Scientist: How does a binder cover a patch of leucine, isoleucine and valine while also suiting the charged side chains beside it? That is the problem on this Lrp/AsnC family transcriptional regulator from Actinomycetes.

The target sequence: MITGYRAIVDPAKLGLGITAHIRLRTSHAQLEQALALASRTPDITAIRRVTGEDCLLCDVHCSDARRLETIIDSLARFGPVTTALVLHDYSARALTPAPE

The starting design, a 91-residue minibinder: SSKEIVEYYQYRFSRLQKYSRDLNLYKRLYNEVDRVLKMFERQIDELERQIEAEPSKKRLKELKAALQAKQIYEAMVVLLLNQIRQIIRSQ

Structure prediction before any mutation:
Amino acid sequence: MITGYRAIVDPAKLGLGITAHIRLRTSHAQLEQALALASRTPDITAIRRVTGEDCLLCDVHCSDARRLETIIDSLARFGPVTTALVLHDYSARALTPAPE
Amino acid sequence: SSKEIVEYYQYRFSRLQKYSRDLNLYKRLYNEVDRVLKMFERQIDELERQIEAEPSKKRLKELKAALQAKQIYEAMVVLLLNQIRQIIRSQ
């Protein structure tokens, strides 16, 4: 079953020269507010809740370092932030069905 | 080079984290790294001016590649400043 289609676009062609992954560790009490902020931040293109102490993983595509700093600072209100700057994207691989 | 400058200050920060609790050393490092950020911002502004004025398609491609690389190093400096700031605030 195909659940959707999307074009693969080079973010730099859209003026989005900075790609980063932000991990936010936050309390259960603040998680809803943190998610709401991340959801309304246009530079954040994907948000995942992952195992651990109420962690959100955010994919960021933004125009410059100052904008990235603003996003980091806004999320840091809810707890520790770790940011990884993407230097190169080596490629995605096709899905492989699970063995029977 | 921009890479060497960023790597030097990342190294300086890692040594402070491992061996020091002196807040004044963190504040001095912050000021040094902030000056690097301002230098990179000036270099980015100059590259943007050169791109705006450049008629050659080949030269324009080279300038845009240089700008993108400089913007990455600027982002690394911003991240370093935020890490130092977090330590200063936690004192």

Colleague: All the structures and binding effects here come from a prediction model, not from laboratory measurement. The binder's third helix lies against target Ala65, Glu69, Thr83, Leu85 and Leu87. Salt bridges join binder Glu41 to target Arg66, and binder Arg85 to target Glu69.

Scientist: In the first trial, is giving the binder histidine in place of Glu41 and glutamate in place of Asn82 likely to strengthen binding?

Colleague: No, it is predicted to weaken it, and no reliable pose emerges. Target Arg66 loses its acidic partner, while position 82, which grazed target Glu69, Ile72 and Asp73, brings negative charge near two acids. Either could be responsible.

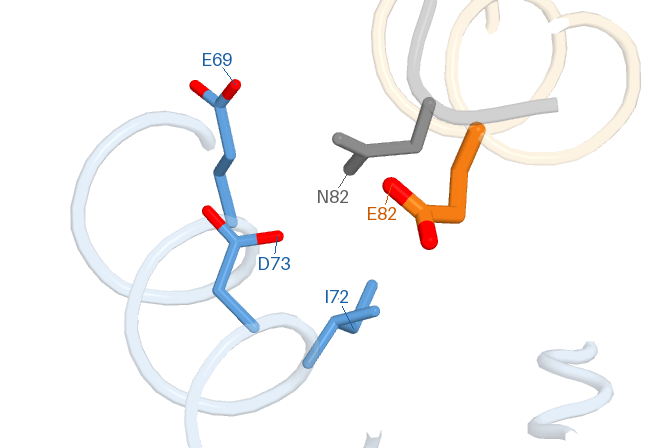
Glutamate in place of Asn82 with target Glu69, Ile72 and Asp73; the old side chain is gray, the new one orange and target residues blue. Here and below, any dashes link polar atoms that lie close in one sampled model; the text follows the consensus of the predictions, so the two can differ.

Scientist: Does the variant with isoleucine in place of Leu37 and phenylalanine in place of Leu79 hold on more tightly?

Colleague: Seemingly not; its predicted grip loosens greatly, leaving its placement uncertain. Binder Leu37 only brushed target Arg66, while Leu79 rested on target Thr83. A ring may be too bulky there, though the replacements cannot be judged separately.

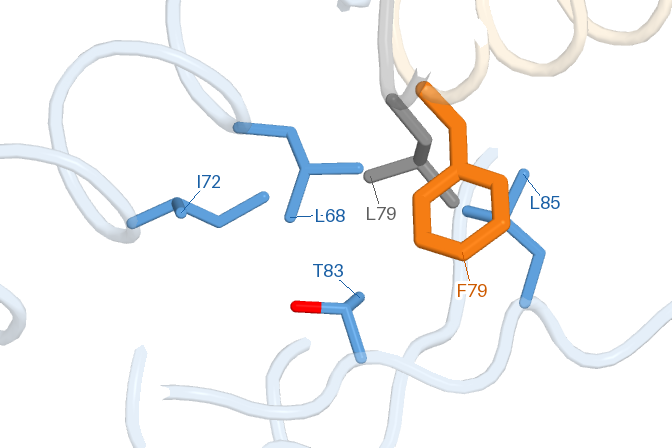
Phenylalanine in place of Leu79, with target Leu68, Ile72, Thr83 and Leu85.

Scientist: If the binder carried tyrosine in place of Gln71 and glutamine in place of Leu79, would binding get stronger?

Colleague: No, computed binding would weaken sharply, with no dependable pose. Binder Gln71 scarcely reached target Ile18. A polar amide at 79 plausibly suits the greasy surroundings of target Thr83 poorly, but the tyrosine may share the blame.

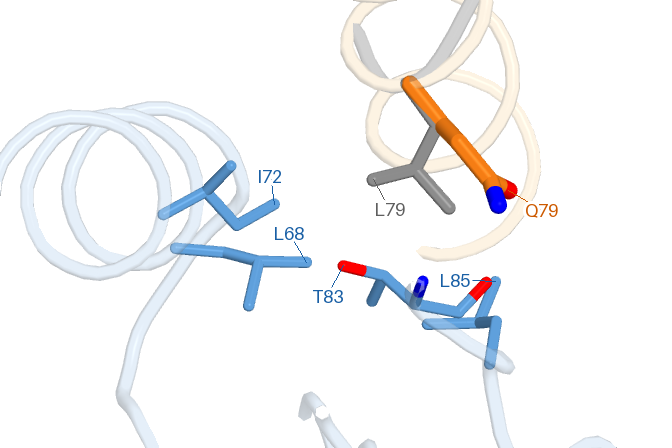
Glutamine in place of Leu79, overlaid on the earlier pose, with target Leu68, Ile72, Thr83 and Leu85.

Scientist: Is tyrosine in place of Glu41, alone, likely to strengthen binding?

Colleague: No, the prediction is weaker binding and no settled arrangement. A neutral ring cannot keep the salt bridge to target Arg66, which probably helps anchor the starting design's second helix.

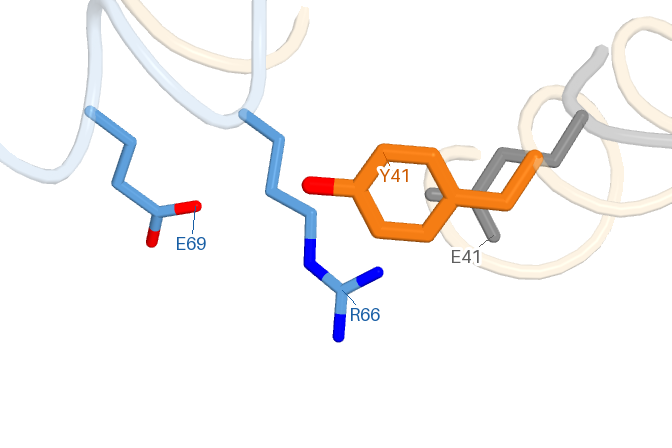
Tyrosine in place of Glu41, with target Arg66 and Glu69.

Scientist: Does methionine in place of both Glu74 and Arg85 give a tighter hold?

Colleague: Seemingly not; the modelled grip stays similar, although the binder sits differently. Position 74 moves from target Ala65 to Leu85 and Leu87, reasonable company for methionine. Position 85 loses its bridge to target Glu69 and finds no lasting partner.

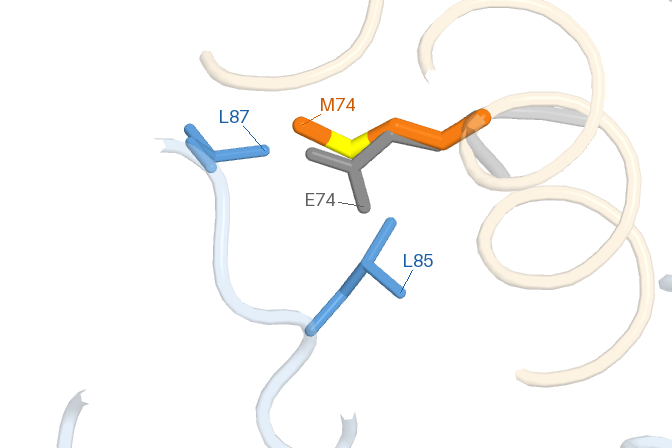
Methionine in place of Glu74, the old binder overlaid on the new pose, with target Leu85 and Leu87.

Scientist: With arginine in place of Glu74 and lysine in place of Arg85, would binding get stronger?

Colleague: No, it is predicted to become far weaker, without a trustworthy pose. Lysine keeps the positive charge that paired with target Glu69, whereas arginine reverses the charge beside target Ala65.

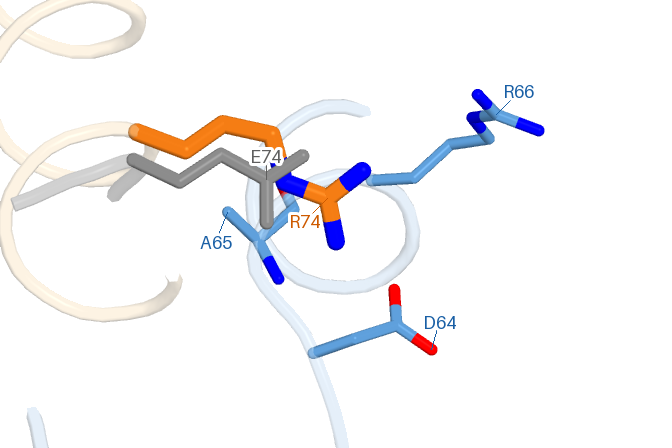
Arginine in place of Glu74, with target Asp64, Ala65 and Arg66.

Scientist: Is arginine in place of Glu74 likely to help by itself?

Colleague: No, predicted binding again falls steeply and the pose is uncertain, so this replacement suffices for the damage. A long, positive side chain may fit badly against target Ala65, next to Arg66.

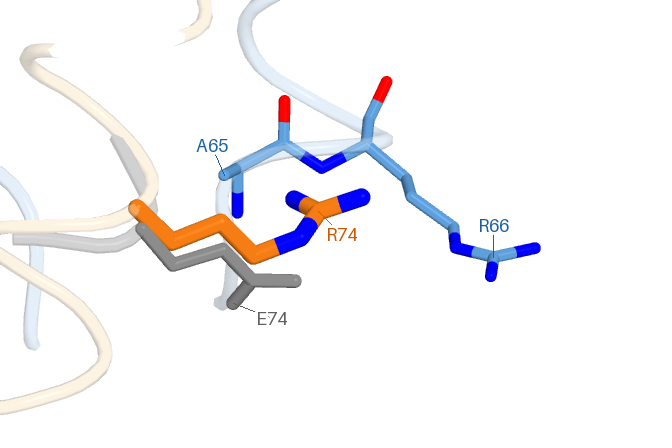
Arginine in place of Glu74, with target Ala65 and Arg66.

Scientist: Does the variant with aspartate in place of Glu74 hold on more tightly?

Colleague: Seemingly not; its computed grip is much the same. The shorter acid still meets target Ala65, and binder Ala75 joins it there, to no evident benefit. The starting design remains the best design so far.

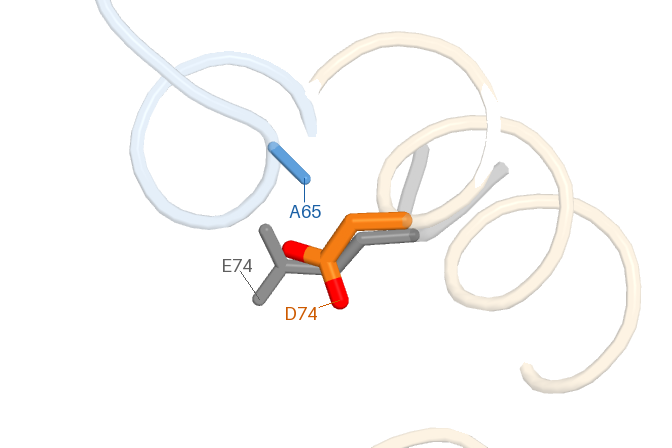
Aspartate in place of Glu74, with target Ala65.

Scientist: If the binder carried isoleucine in place of Leu79, would binding get stronger?

Colleague: Yes, predicted binding would get much stronger, and this replacement is carried forward. Ile79 keeps the contact with target Thr83 and adds target Leu68, while binder Gln86 gains a hydrogen bond to the backbone of target Val81. Branching closer to the backbone may let the helix seat more snugly.

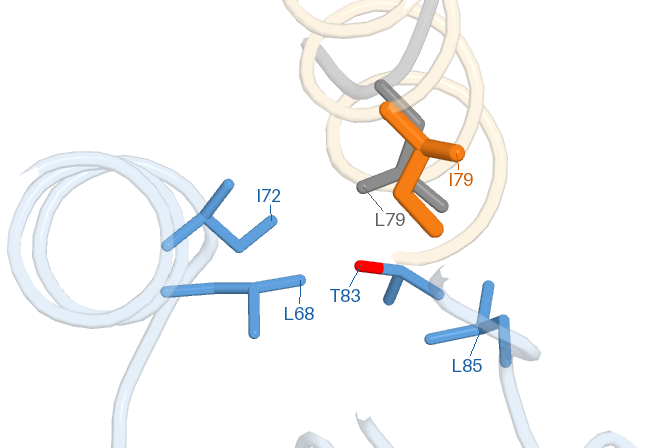
Isoleucine in place of Leu79, with target Leu68, Ile72, Thr83 and Leu85.

Scientist: On that design, is tyrosine in place of Glu41 likely to strengthen binding?

Colleague: No, it is expected to weaken it. The ring lies against target Arg66 and hydrogen-bonds to target Glu69, but that apparently does not repay the lost salt bridge.

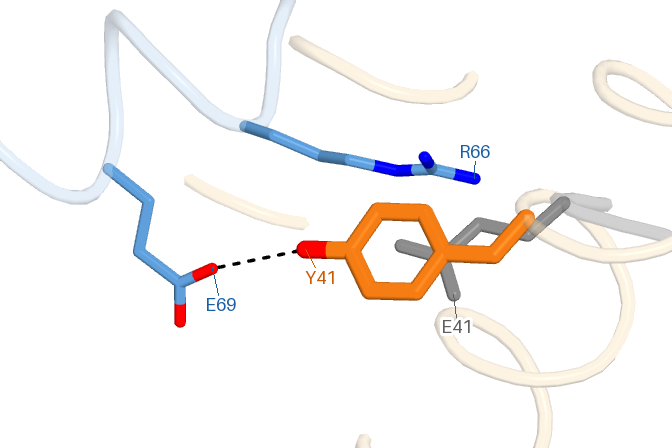
Tyrosine in place of Glu41, with target Arg66 and Glu69.

Scientist: Does alanine in place of Glu74 give a tighter hold?

Colleague: Seemingly yes; the predicted grip is far tighter, so Ala74 stays alongside Ile79. Alanine only skims target Ala65, but binder Gln68 gains a hydrogen bond to the backbone of target Gly17. Binder Glu41 now also presses against target Arg66, though near the like charge of target Glu69. Removing bulk and charge may let the surrounding surfaces settle together.

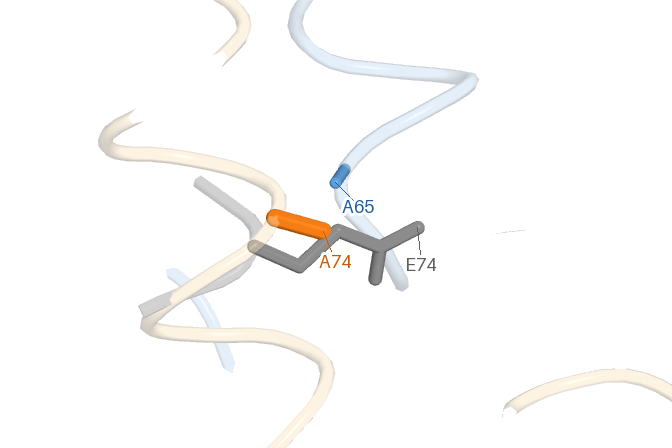
Alanine in place of Glu74, with target Ala65.

Scientist: If that binder carried tyrosine in place of Glu41 and leucine in place of Lys64, would binding get stronger?

Colleague: Yes, modelled binding would strengthen, and both are kept. Tyr41 trades the salt bridge for packing against target Ala65 as well as Arg66, and a hydrogen bond to target Glu69 replaces a likely repulsion. Leu64 grazes target Leu16, where lysine had no stable contact. Tyrosine alone hurt earlier designs, so the gain might reflect the leucine, a setting altered by Ala74, or both.

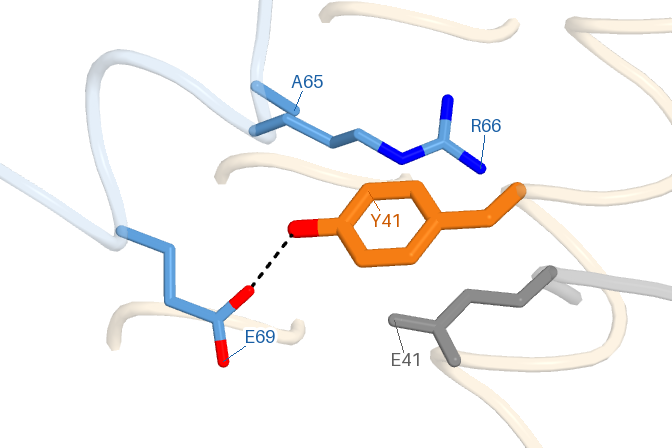
Tyrosine in place of Glu41, with target Ala65, Arg66 and Glu69.

Scientist: Is tryptophan in place of Tyr41 likely to strengthen binding?

Colleague: No, it is predicted to be about neutral. Tryptophan still covers target Ala65 and Arg66 but loses the hydrogen bond to Glu69. Perhaps that bond matters little, or the larger ring compensates.

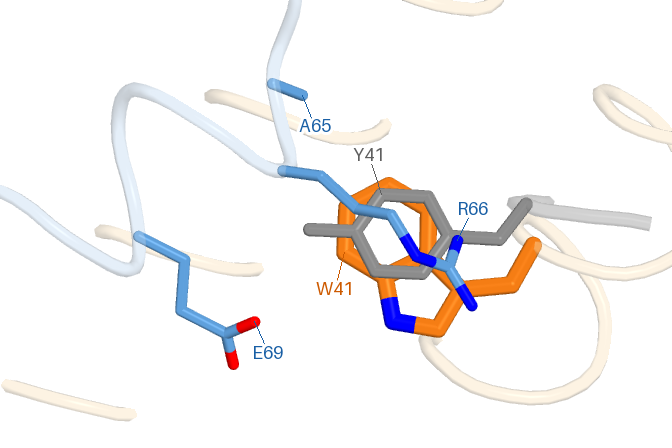
Tryptophan in place of Tyr41, with target Ala65, Arg66 and Glu69.

Scientist: Does the variant with arginine in place of Glu52 hold on more tightly?

Colleague: Seemingly not; its computed grip stays similar. This second-helix position had no consistent partner, and arginine merely brushes target Arg6, outside the main site.

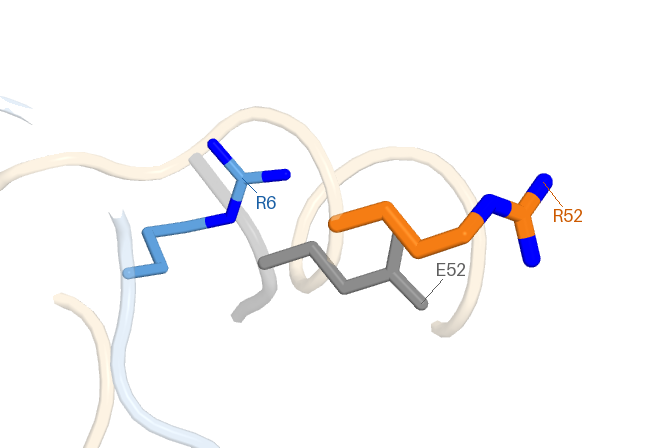
Arginine in place of Glu52, with target Arg6.

Scientist: With phenylalanine in place of Leu37 and tyrosine in place of Asn82, would binding get stronger?

Colleague: No, predicted binding would weaken greatly. Position 37 remains marginal, skimming target Ala65 as well as Glu69. Tyr82 keeps contact with target Ile72 and adds packing and a hydrogen bond with Asp73, but loses asparagine's bond to the backbone of target Val81. Binder Tyr41 also loses its bond to target Glu69, and binder Gln86 its packing against target Pro80. The added bulk may disturb the fit, though neither ring can be singled out.

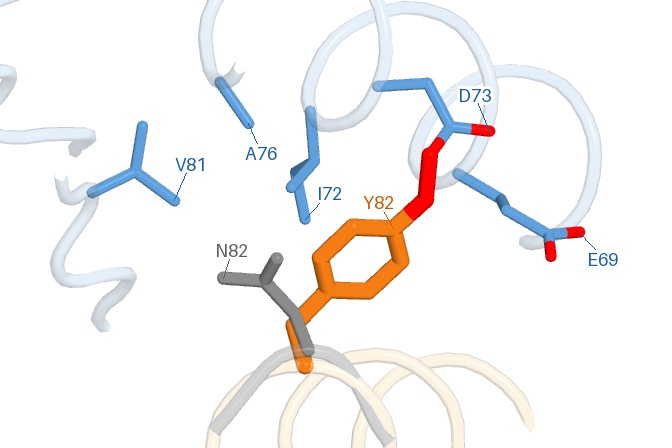
Tyrosine in place of Asn82, with target Glu69, Ile72, Asp73, Ala76 and Val81.

Scientist: Is isoleucine in place of Val78 likely to strengthen binding?

Colleague: No, the prediction is roughly neutral. Valine rests on target Glu69, and isoleucine also reaches Ala65. There seems to be room for the extra carbon, but little reward.

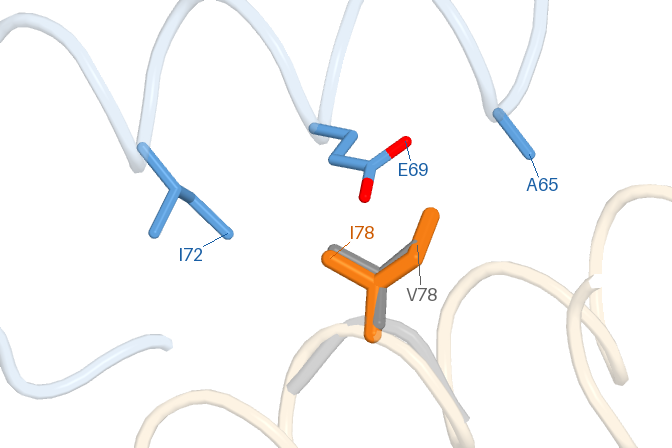
Isoleucine in place of Val78, with target Ala65, Glu69 and Ile72.

Scientist: Does valine in place of Ile79 give a tighter hold?

Colleague: Seemingly not; the modelled grip is similar. In the best design so far, Ile79 sits against target Thr83, and valine meets both Thr83 and Leu85. Both residues branch at the beta carbon, suggesting that shape matters more here than one carbon of size.

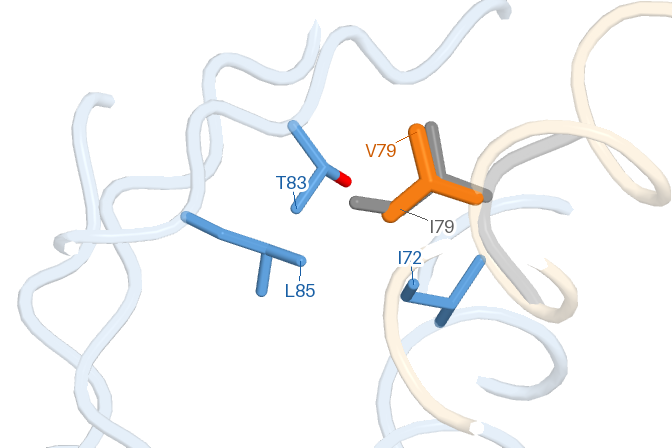
Valine in place of Ile79, with target Ile72, Thr83 and Leu85.

Scientist: If the binder carried arginine in place of Ala53, would binding get stronger?

Colleague: No, it is expected to stay about the same. Neither side chain makes lasting contact with the target from this spot on the second helix.

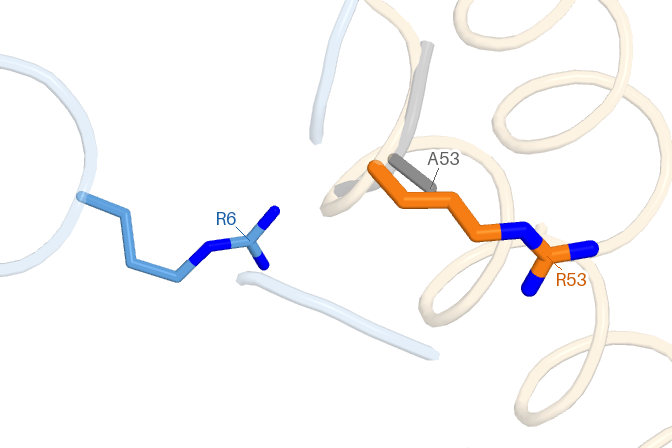
Arginine in place of Ala53, with target Arg6.

Scientist: Which design is best overall?

Colleague: The one with tyrosine in place of Glu41, leucine in place of Lys64, alanine in place of Glu74 and isoleucine in place of Leu79. It is predicted to bind far better than the start, with a confidently modelled interface.

Its sequence: SSKEIVEYYQYRFSRLQKYSRDLNLYKRLYNEVDRVLKMFYRQIDELERQIEAEPSKKRLKELLAALQAKQIYAAMVVILLNQIRQIIRSQ

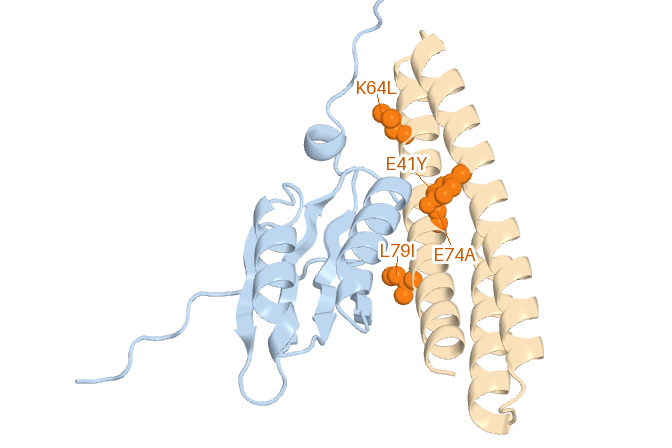
The whole final complex, with the target pale blue, the binder pale orange and side chains that differ from the start as orange spheres.

Scientist: What does this target want from a binder?

Colleague: The predictions favor a helix with a compact hydrophobic face: isoleucine or valine at 79 against target Thr83, either one at 78 against target Glu69, and Ala75 and Met76 over target Leu85. At 74, beside target Ala65, they favor a small, uncharged alanine.

Polar contacts surround that face in the best model. Binder Asn82 and Gln86 hydrogen-bond to the target backbone at Val81, binder Gln68 does so at Gly17, and binder Gln71 at Ala65. Binder Asp45 and Arg85 pair with target Arg66 and Asp73, respectively. Position 41 depends on context: glutamate is favored in the earlier designs, while tyrosine or tryptophan serves once binder Ala74 and Leu64 are present.

The predictions argue clearly against arginine at 74. More tentatively, because each came with another replacement, they disfavor phenylalanine or glutamine at 79 and glutamate or tyrosine at 82. Arginine at the outlying positions 52 and 53 offers no computed gain.